User: The target is the outer membrane protein assembly factor BamE from Bradyrhizobium: MATRFSLGAFAGRFEETRLGAVREAVGEGSIRHQGDAGDSIYWLCYRRAQHRLWVVSSGEMGGPDHLVTEIVEELTEKDAGASADCAIIPEKFSPVVLDSKLHLGMSRQEVITALGPPSKSEAAQIVYSHEGKLADGFDETAWLILGFGGDKLVSMRGRKTTSN

The starting minibinder is: MRDDIDEAVEEFREILEENDDARPGFLAEIELDFVDDDGNEYEAIFFFMVKKNGDISFMYRRRDADDDFIPASRERKIRLN

Backbone model:
Amino acid sequence: MATRFSLGAFAGRFEETRLGAVREAVGEGSIRHQGDAGDSIYWLCYRRAQHRLWVVSSGEMGGPDHLVTEIVEELTEKDAGASADCAIIPEKFSPVVLDSKLHLGMSRQEVITALGPPSKSEAAQIVYSHEGKLADGFDETAWLILGFGGDKLVSMRGRKTTSN
Amino acid sequence: MRDDIDEAVEEFREILEENDDARPGFLAEIELDFVDDDGNEYEAIFFFMVKKNGDISFMYRRRDADDDFIPASRERKIRLN
Repeated sequence: MATRFSLGAFAGRFEETRLGAVREAVGEGSIRHQGDAGDSIYWLCYRRAQHRLWVVSSGEMGGPDHLVTEIVEELTEKDAGASADCAIIPEKFSPVVLDSKLHLGMSRQEVITALGPPSKSEAAQIVYSHEGKLADGFDETAWLILGFGGDKLVSMRGRKTTSN
Repeated sequence: MRDDIDEAVEEFREILEENDDARPGFLAEIELDFVDDDGNEYEAIFFFMVKKNGDISFMYRRRDADDDFIPASRERKIRLN
């Protein structure tokens, strides 16, 4: 869960794919930055039609390598417009898929069938979470926050981080 | 920006302290208004979740000038009283 992602044919893995590799593959966008040492967030923002996509690097693993720790995709009611800090992403990098299974537009039942019972379920949102132990005393945390408009997945946020 | 995060975490701590049933998976969405160093007002939306080990995981977004909120995420330890 929250292990792999893809942008069309571009395959990535959380905490392994560099943010710069995504930028190089897409050919568009500028890596943005907020915060300071030890608390920095780097990201790329993309848009296309009613889709907005963030590829995010934060936490300890975000340093010089800017490893991707989070993917967020959302549908909006209208085009994000030219005023966003988000570059237009070529259509060939659609669809965005998490863990080879999850993509926007899925029904709630399709999500549950693909991923199993959620960790928490509410009217407009379901959450999947995983916590695990790694070698050398490190902990991993992975989670998906999935937002629904009606019976369609309109927002998905996947994150995986390793901490000591 | 760090001050904004610290304020949001404290608000979430207060929610946890007032909710005896808060357990792993408890989710809260908190919207806060802040002022940046240039005096511009902005909104931030935080999503907090309690992990099994008692820590919180949170994601937040803030509205840039003409854009949608920028997502980011962090983890923090929170002591439960």

Where do they meet?

Expert: Mainly on the target's strands. Binder M49 and M59 lie against target W143, and binder P71 against target W54, V56 and V72, with charged pairs nearby. All structures and binding effects here are computed, not measured.

User: What do D68E and A72F do to the binder?

Expert: They are predicted to impair binding. Strand residue D68 pairs with target R52, and loop residue A72 rests on target I41. Phenylalanine may crowd that spot, but no reliable pose emerges to show it.

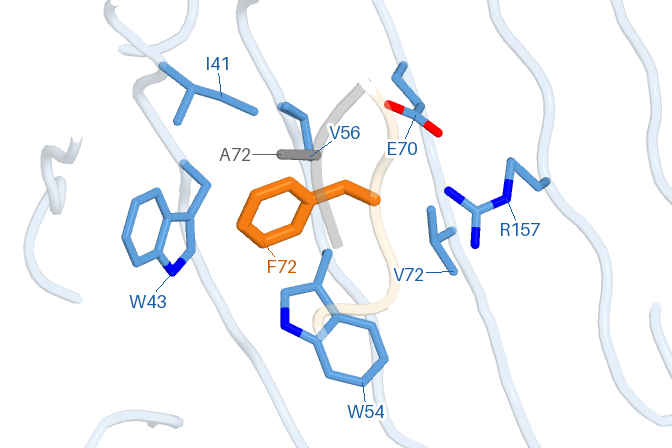
A72F near target I41 and W43, with the old side chain gray, the new one orange and target residues blue. Only one of the repeated predictions is pictured each time, with dashes for its possible hydrogen bonds; the description keeps to bonds found in a majority of the models.

User: And Y60F with D67P?

Expert: This design is predicted to bind more weakly, with an uncertain pose. Y60 only grazes target I41 and R157, and D67 has no steady partner, so contacts explain little. Proline might distort its strand.

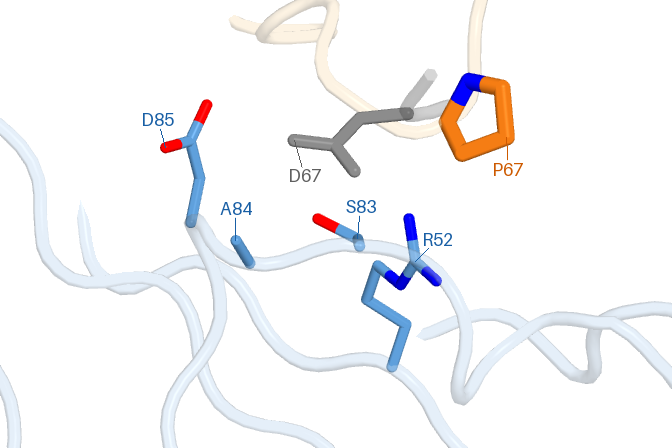
D67P beside target R52 and S83.

User: What about K51R and E75V?

Expert: The pair is predicted to destabilize the complex. Originally, these strand residues hydrogen-bond to target T141 and T161, respectively. Valine cannot make such a side-chain bond, though the new arrangement is unresolved.

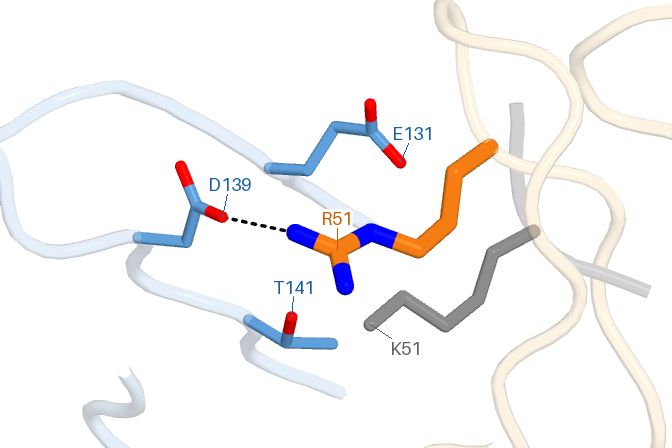
K51R near target E131, D139 and T141.

User: R74L with E75Q?

Expert: Binding is predicted to weaken, leaving the starting sequence as the working design. Leucine cannot keep loop residue R74's salt bridge to target D39, while glutamine might still bond to target T161. No dependable pose settles either point.

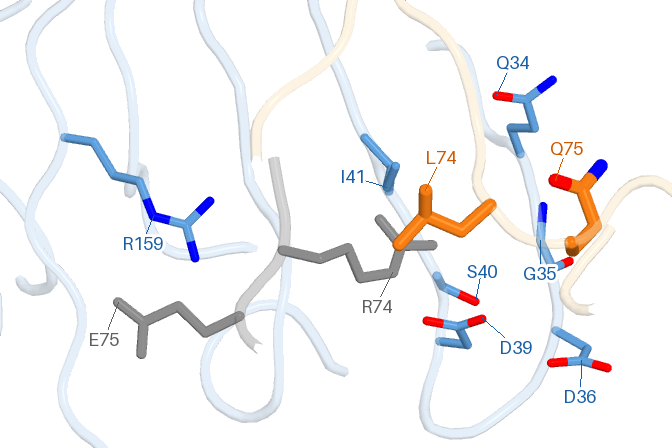
R74L and E75Q laid onto the earlier pose, near target D39 and I41.

User: How do S57M and S73Y fare?

Expert: Predicted binding is essentially unchanged, so neither is kept. Strand position 57 loses its hydrogen bond to target W143. Loop position 73 gives up its bond to target E70 but packs against target I145 and R157. Salt bridges also come and go elsewhere, so gains may offset losses.

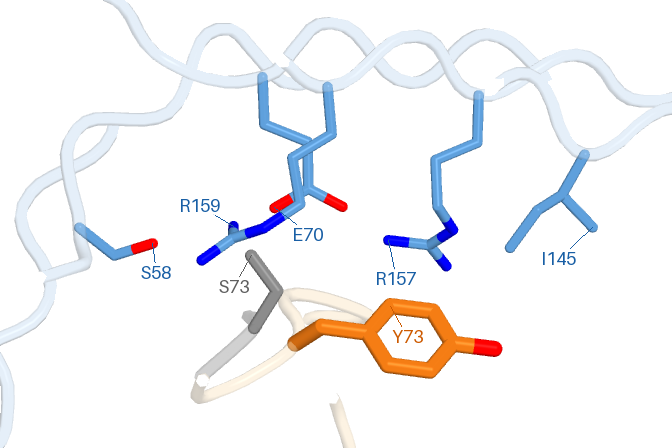
S73Y among target E70, I145, R157 and R159.

User: What happens with M59F and R61H?

Expert: They are predicted to improve binding, giving a new working design. Both sit on one strand. F59 retains methionine's contacts with target W143 and I145 and reaches target R159; a ring plausibly suits that greasy patch. Position 61 trades a salt bridge with target E74 for packing and hydrogen bonding with target R157. The pose also shifts, so credit cannot be divided.

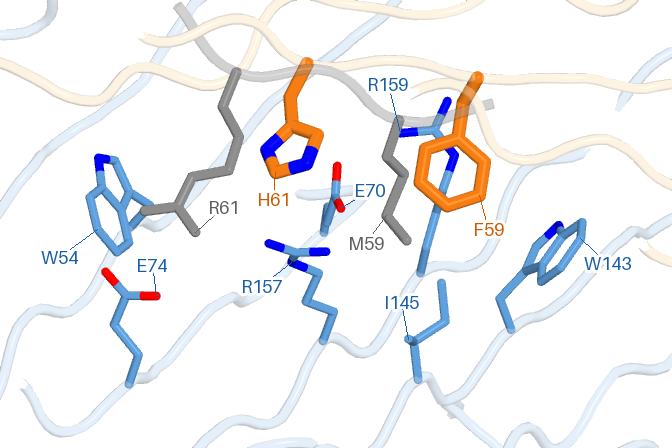
M59F and R61H near target W143, I145 and R157.

User: Then L27E and F59R?

Expert: This design is predicted to bind far more weakly and has no convincing pose. Strand residue L27 packs against target V127 and W143, and F59 also contacts that tryptophan. Burying charges there is probably costly.

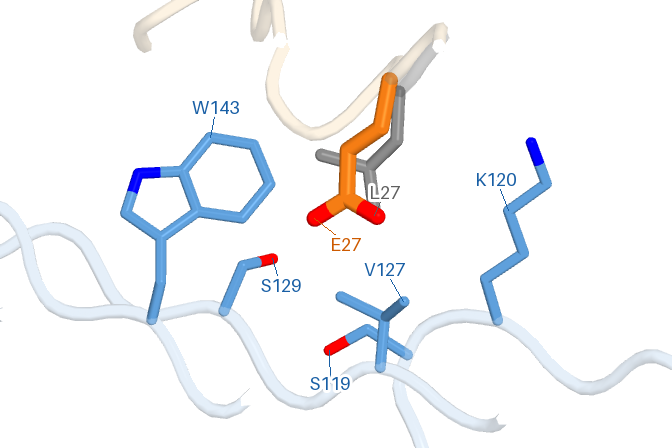
L27E laid onto the earlier pose, near target K120, V127 and W143.

User: M49N, F59Y and D68N?

Expert: Together they are predicted to impair binding. Strand residue M49 covers target T141 and W143, and D68 pairs with target R52. The substitutions add polarity around the tryptophan and remove a charge, but with the pose uncertain, none can be singled out.

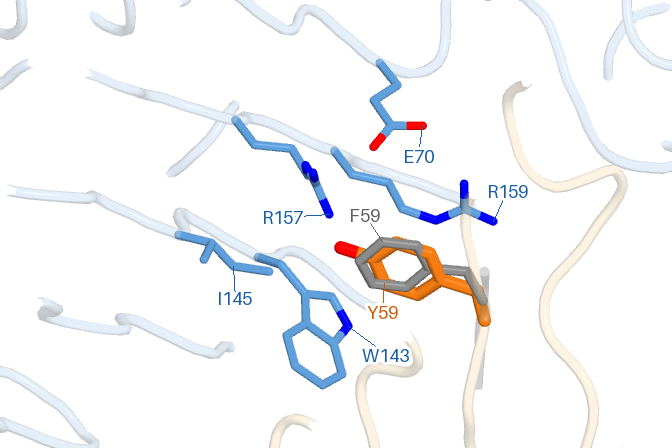
F59Y near target W143, I145 and R159.

User: What about K51H with D68E?

Expert: These are predicted to stabilize the complex greatly, and both enter the working design. Position 51 exchanges a salt bridge with target D139 for a hydrogen bond to target E131. E68 loses aspartate's contacts with target R52 and W54. Elsewhere, binder M49 gains packing on target S129 and H130, and binder R63 no longer sits close to like-charged target R157. These indirect changes may contribute.

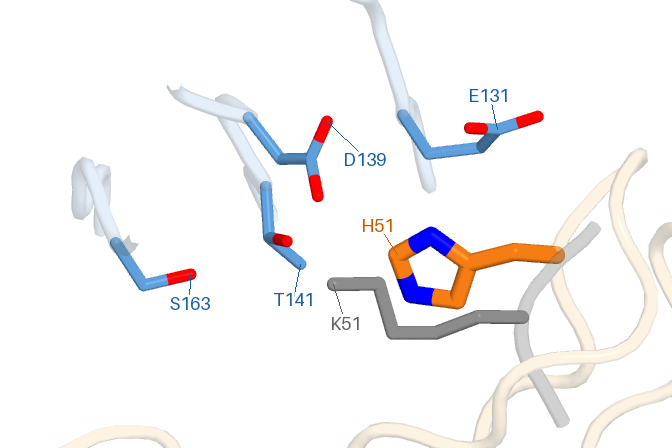
K51H near target E131 and D139.

User: And F59Q with P71M?

Expert: Much weaker binding is predicted, with no trustworthy pose. Glutamine replaces the ring lying on target W143 and I145. Methionine replaces a compact, rigid loop residue nestled against target W43, W54 and V56. Either hydrophobic patch could suffer.

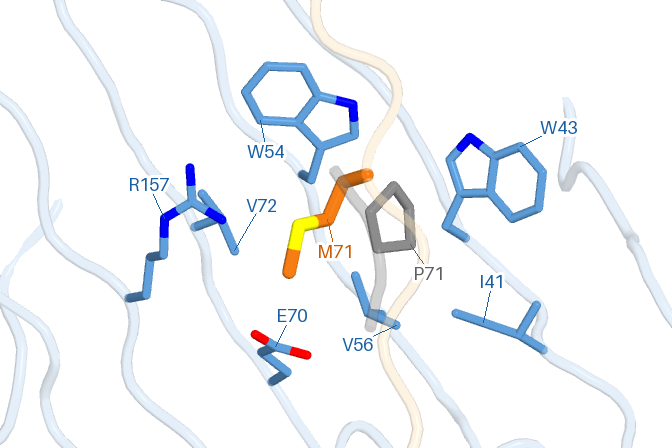
P71M beside target W43, W54 and V56.

User: What do F47H, H51K and Y60N do?

Expert: The design is predicted to bind more tightly and becomes the working design. On its strand, H47 preserves phenylalanine's packing against target W143 and I145. The restored K51 bridges to target D139 and hydrogen-bonds to target T141. Position 60, previously without a steady partner, gains a backbone hydrogen bond with target R157, and binder R63 now pairs with target E74. The added polar contacts may help, though no substitution is isolated.

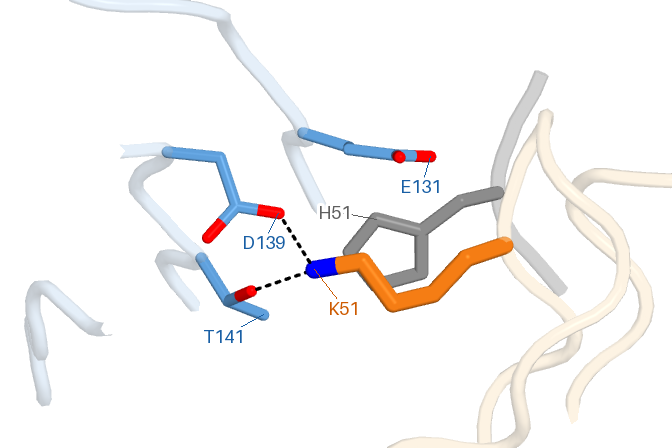
H51K near target E131, D139 and T141.

User: E10D and L27I?

Expert: Predicted binding stays about level, and the working design stands. Helix position 10 makes no lasting target contact either way. I27 still packs on target K120 and W143, swapping target S129 for V127, which suggests another aliphatic side chain fits.

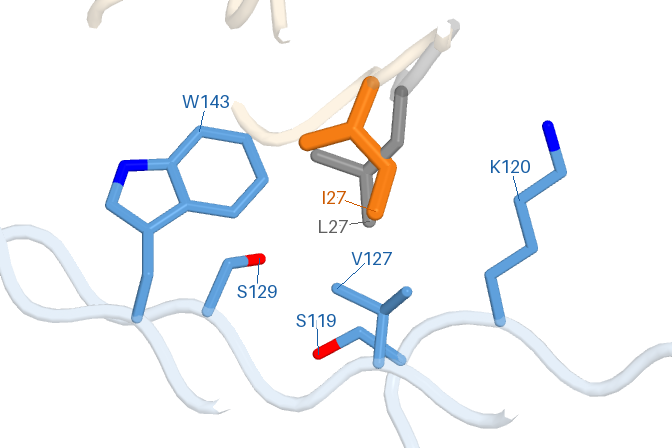
L27I near target K120, V127 and W143.

User: How about R63D, E68Q and A72V?

Expert: They are predicted to destabilize the complex severely. Strand residues R63 and E68 lose salt bridges to target E74 and K78, respectively, while V72, like alanine, merely brushes the target. The lost charge pairing is a plausible cause.

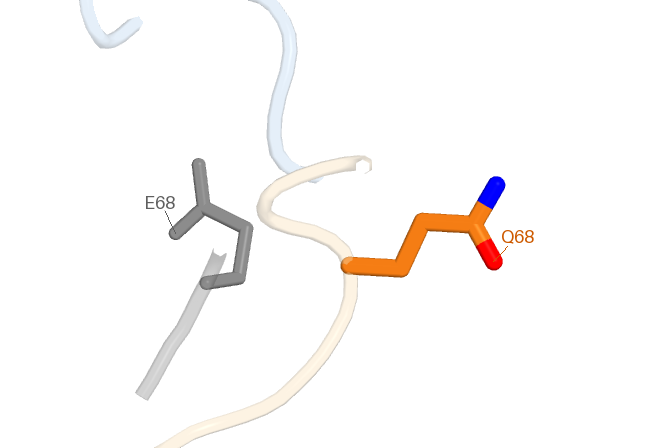
E68Q, with the old binder laid onto the new pose and no target residue close enough to draw.

User: F48Y with S73I?

Expert: This pair is predicted to impair binding sharply, leaving the pose undetermined. Strand residue F48 only skims target W143, and S73 only skims target I41, S58 and R159. Such light contacts do not explain the drop.

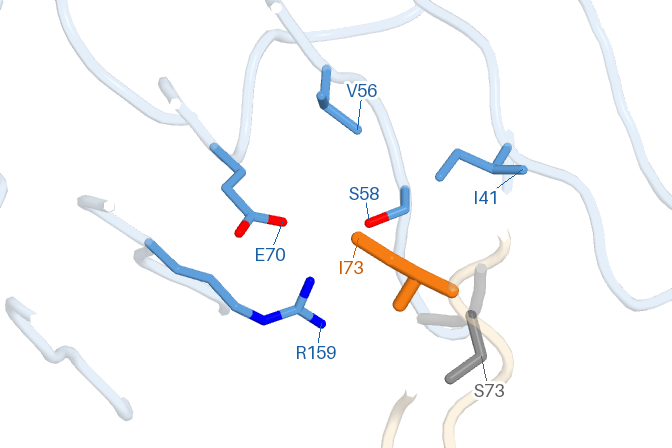
S73I near target I41, S58 and R159.

User: And R63L with R76Q?

Expert: The design is predicted to bind much more weakly. These strand arginines form salt bridges with target E74 and D39, respectively, and neither neutral replacement holds a steady contact. Losing those pairs probably accounts for it.

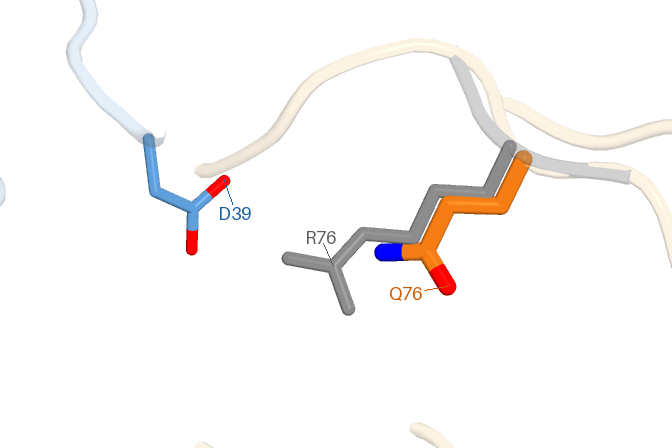
R76Q near target D39.

User: Which design is best overall?

Expert: The one carrying F47H, M59F, Y60N, R61H and D68E, predicted to bind far more tightly than the start: MRDDIDEAVEEFREILEENDDARPGFLAEIELDFVDDDGNEYEAIFHFMVKKNGDISFFNHRRDADDEFIPASRERKIRLN

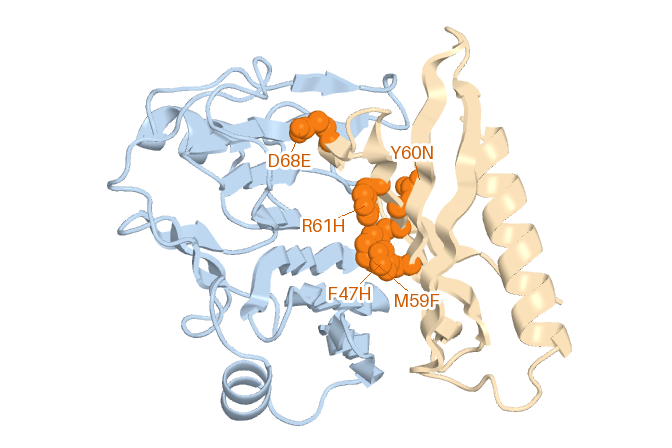
The final complex, with the target pale blue, the binder pale orange and side chains that differ from the start as orange spheres.

User: So what does this target want from a binder?

Expert: The predictions favor covering target W143 and its neighbors with an aliphatic residue at binder position 27, methionine at 49, and rings at 47 and 59, with phenylalanine at the latter. Binder P71 and F69 cover the patch around target W54, and binder N60 and H61 hydrogen-bond with target R157.

Around that core, they favor complementary charges: binder R63 for target E74, binder R74 and R76 for target D39, and binder E68 for target K78. At binder position 51, lysine and histidine both appear in improved designs.

They disfavor charged or more polar replacements for binder F59, a charge at 27, replacing P71 with methionine, and removing the arginines at 63, 74 or 76. Because substitutions always come in groups, each of these preferences remains an inference.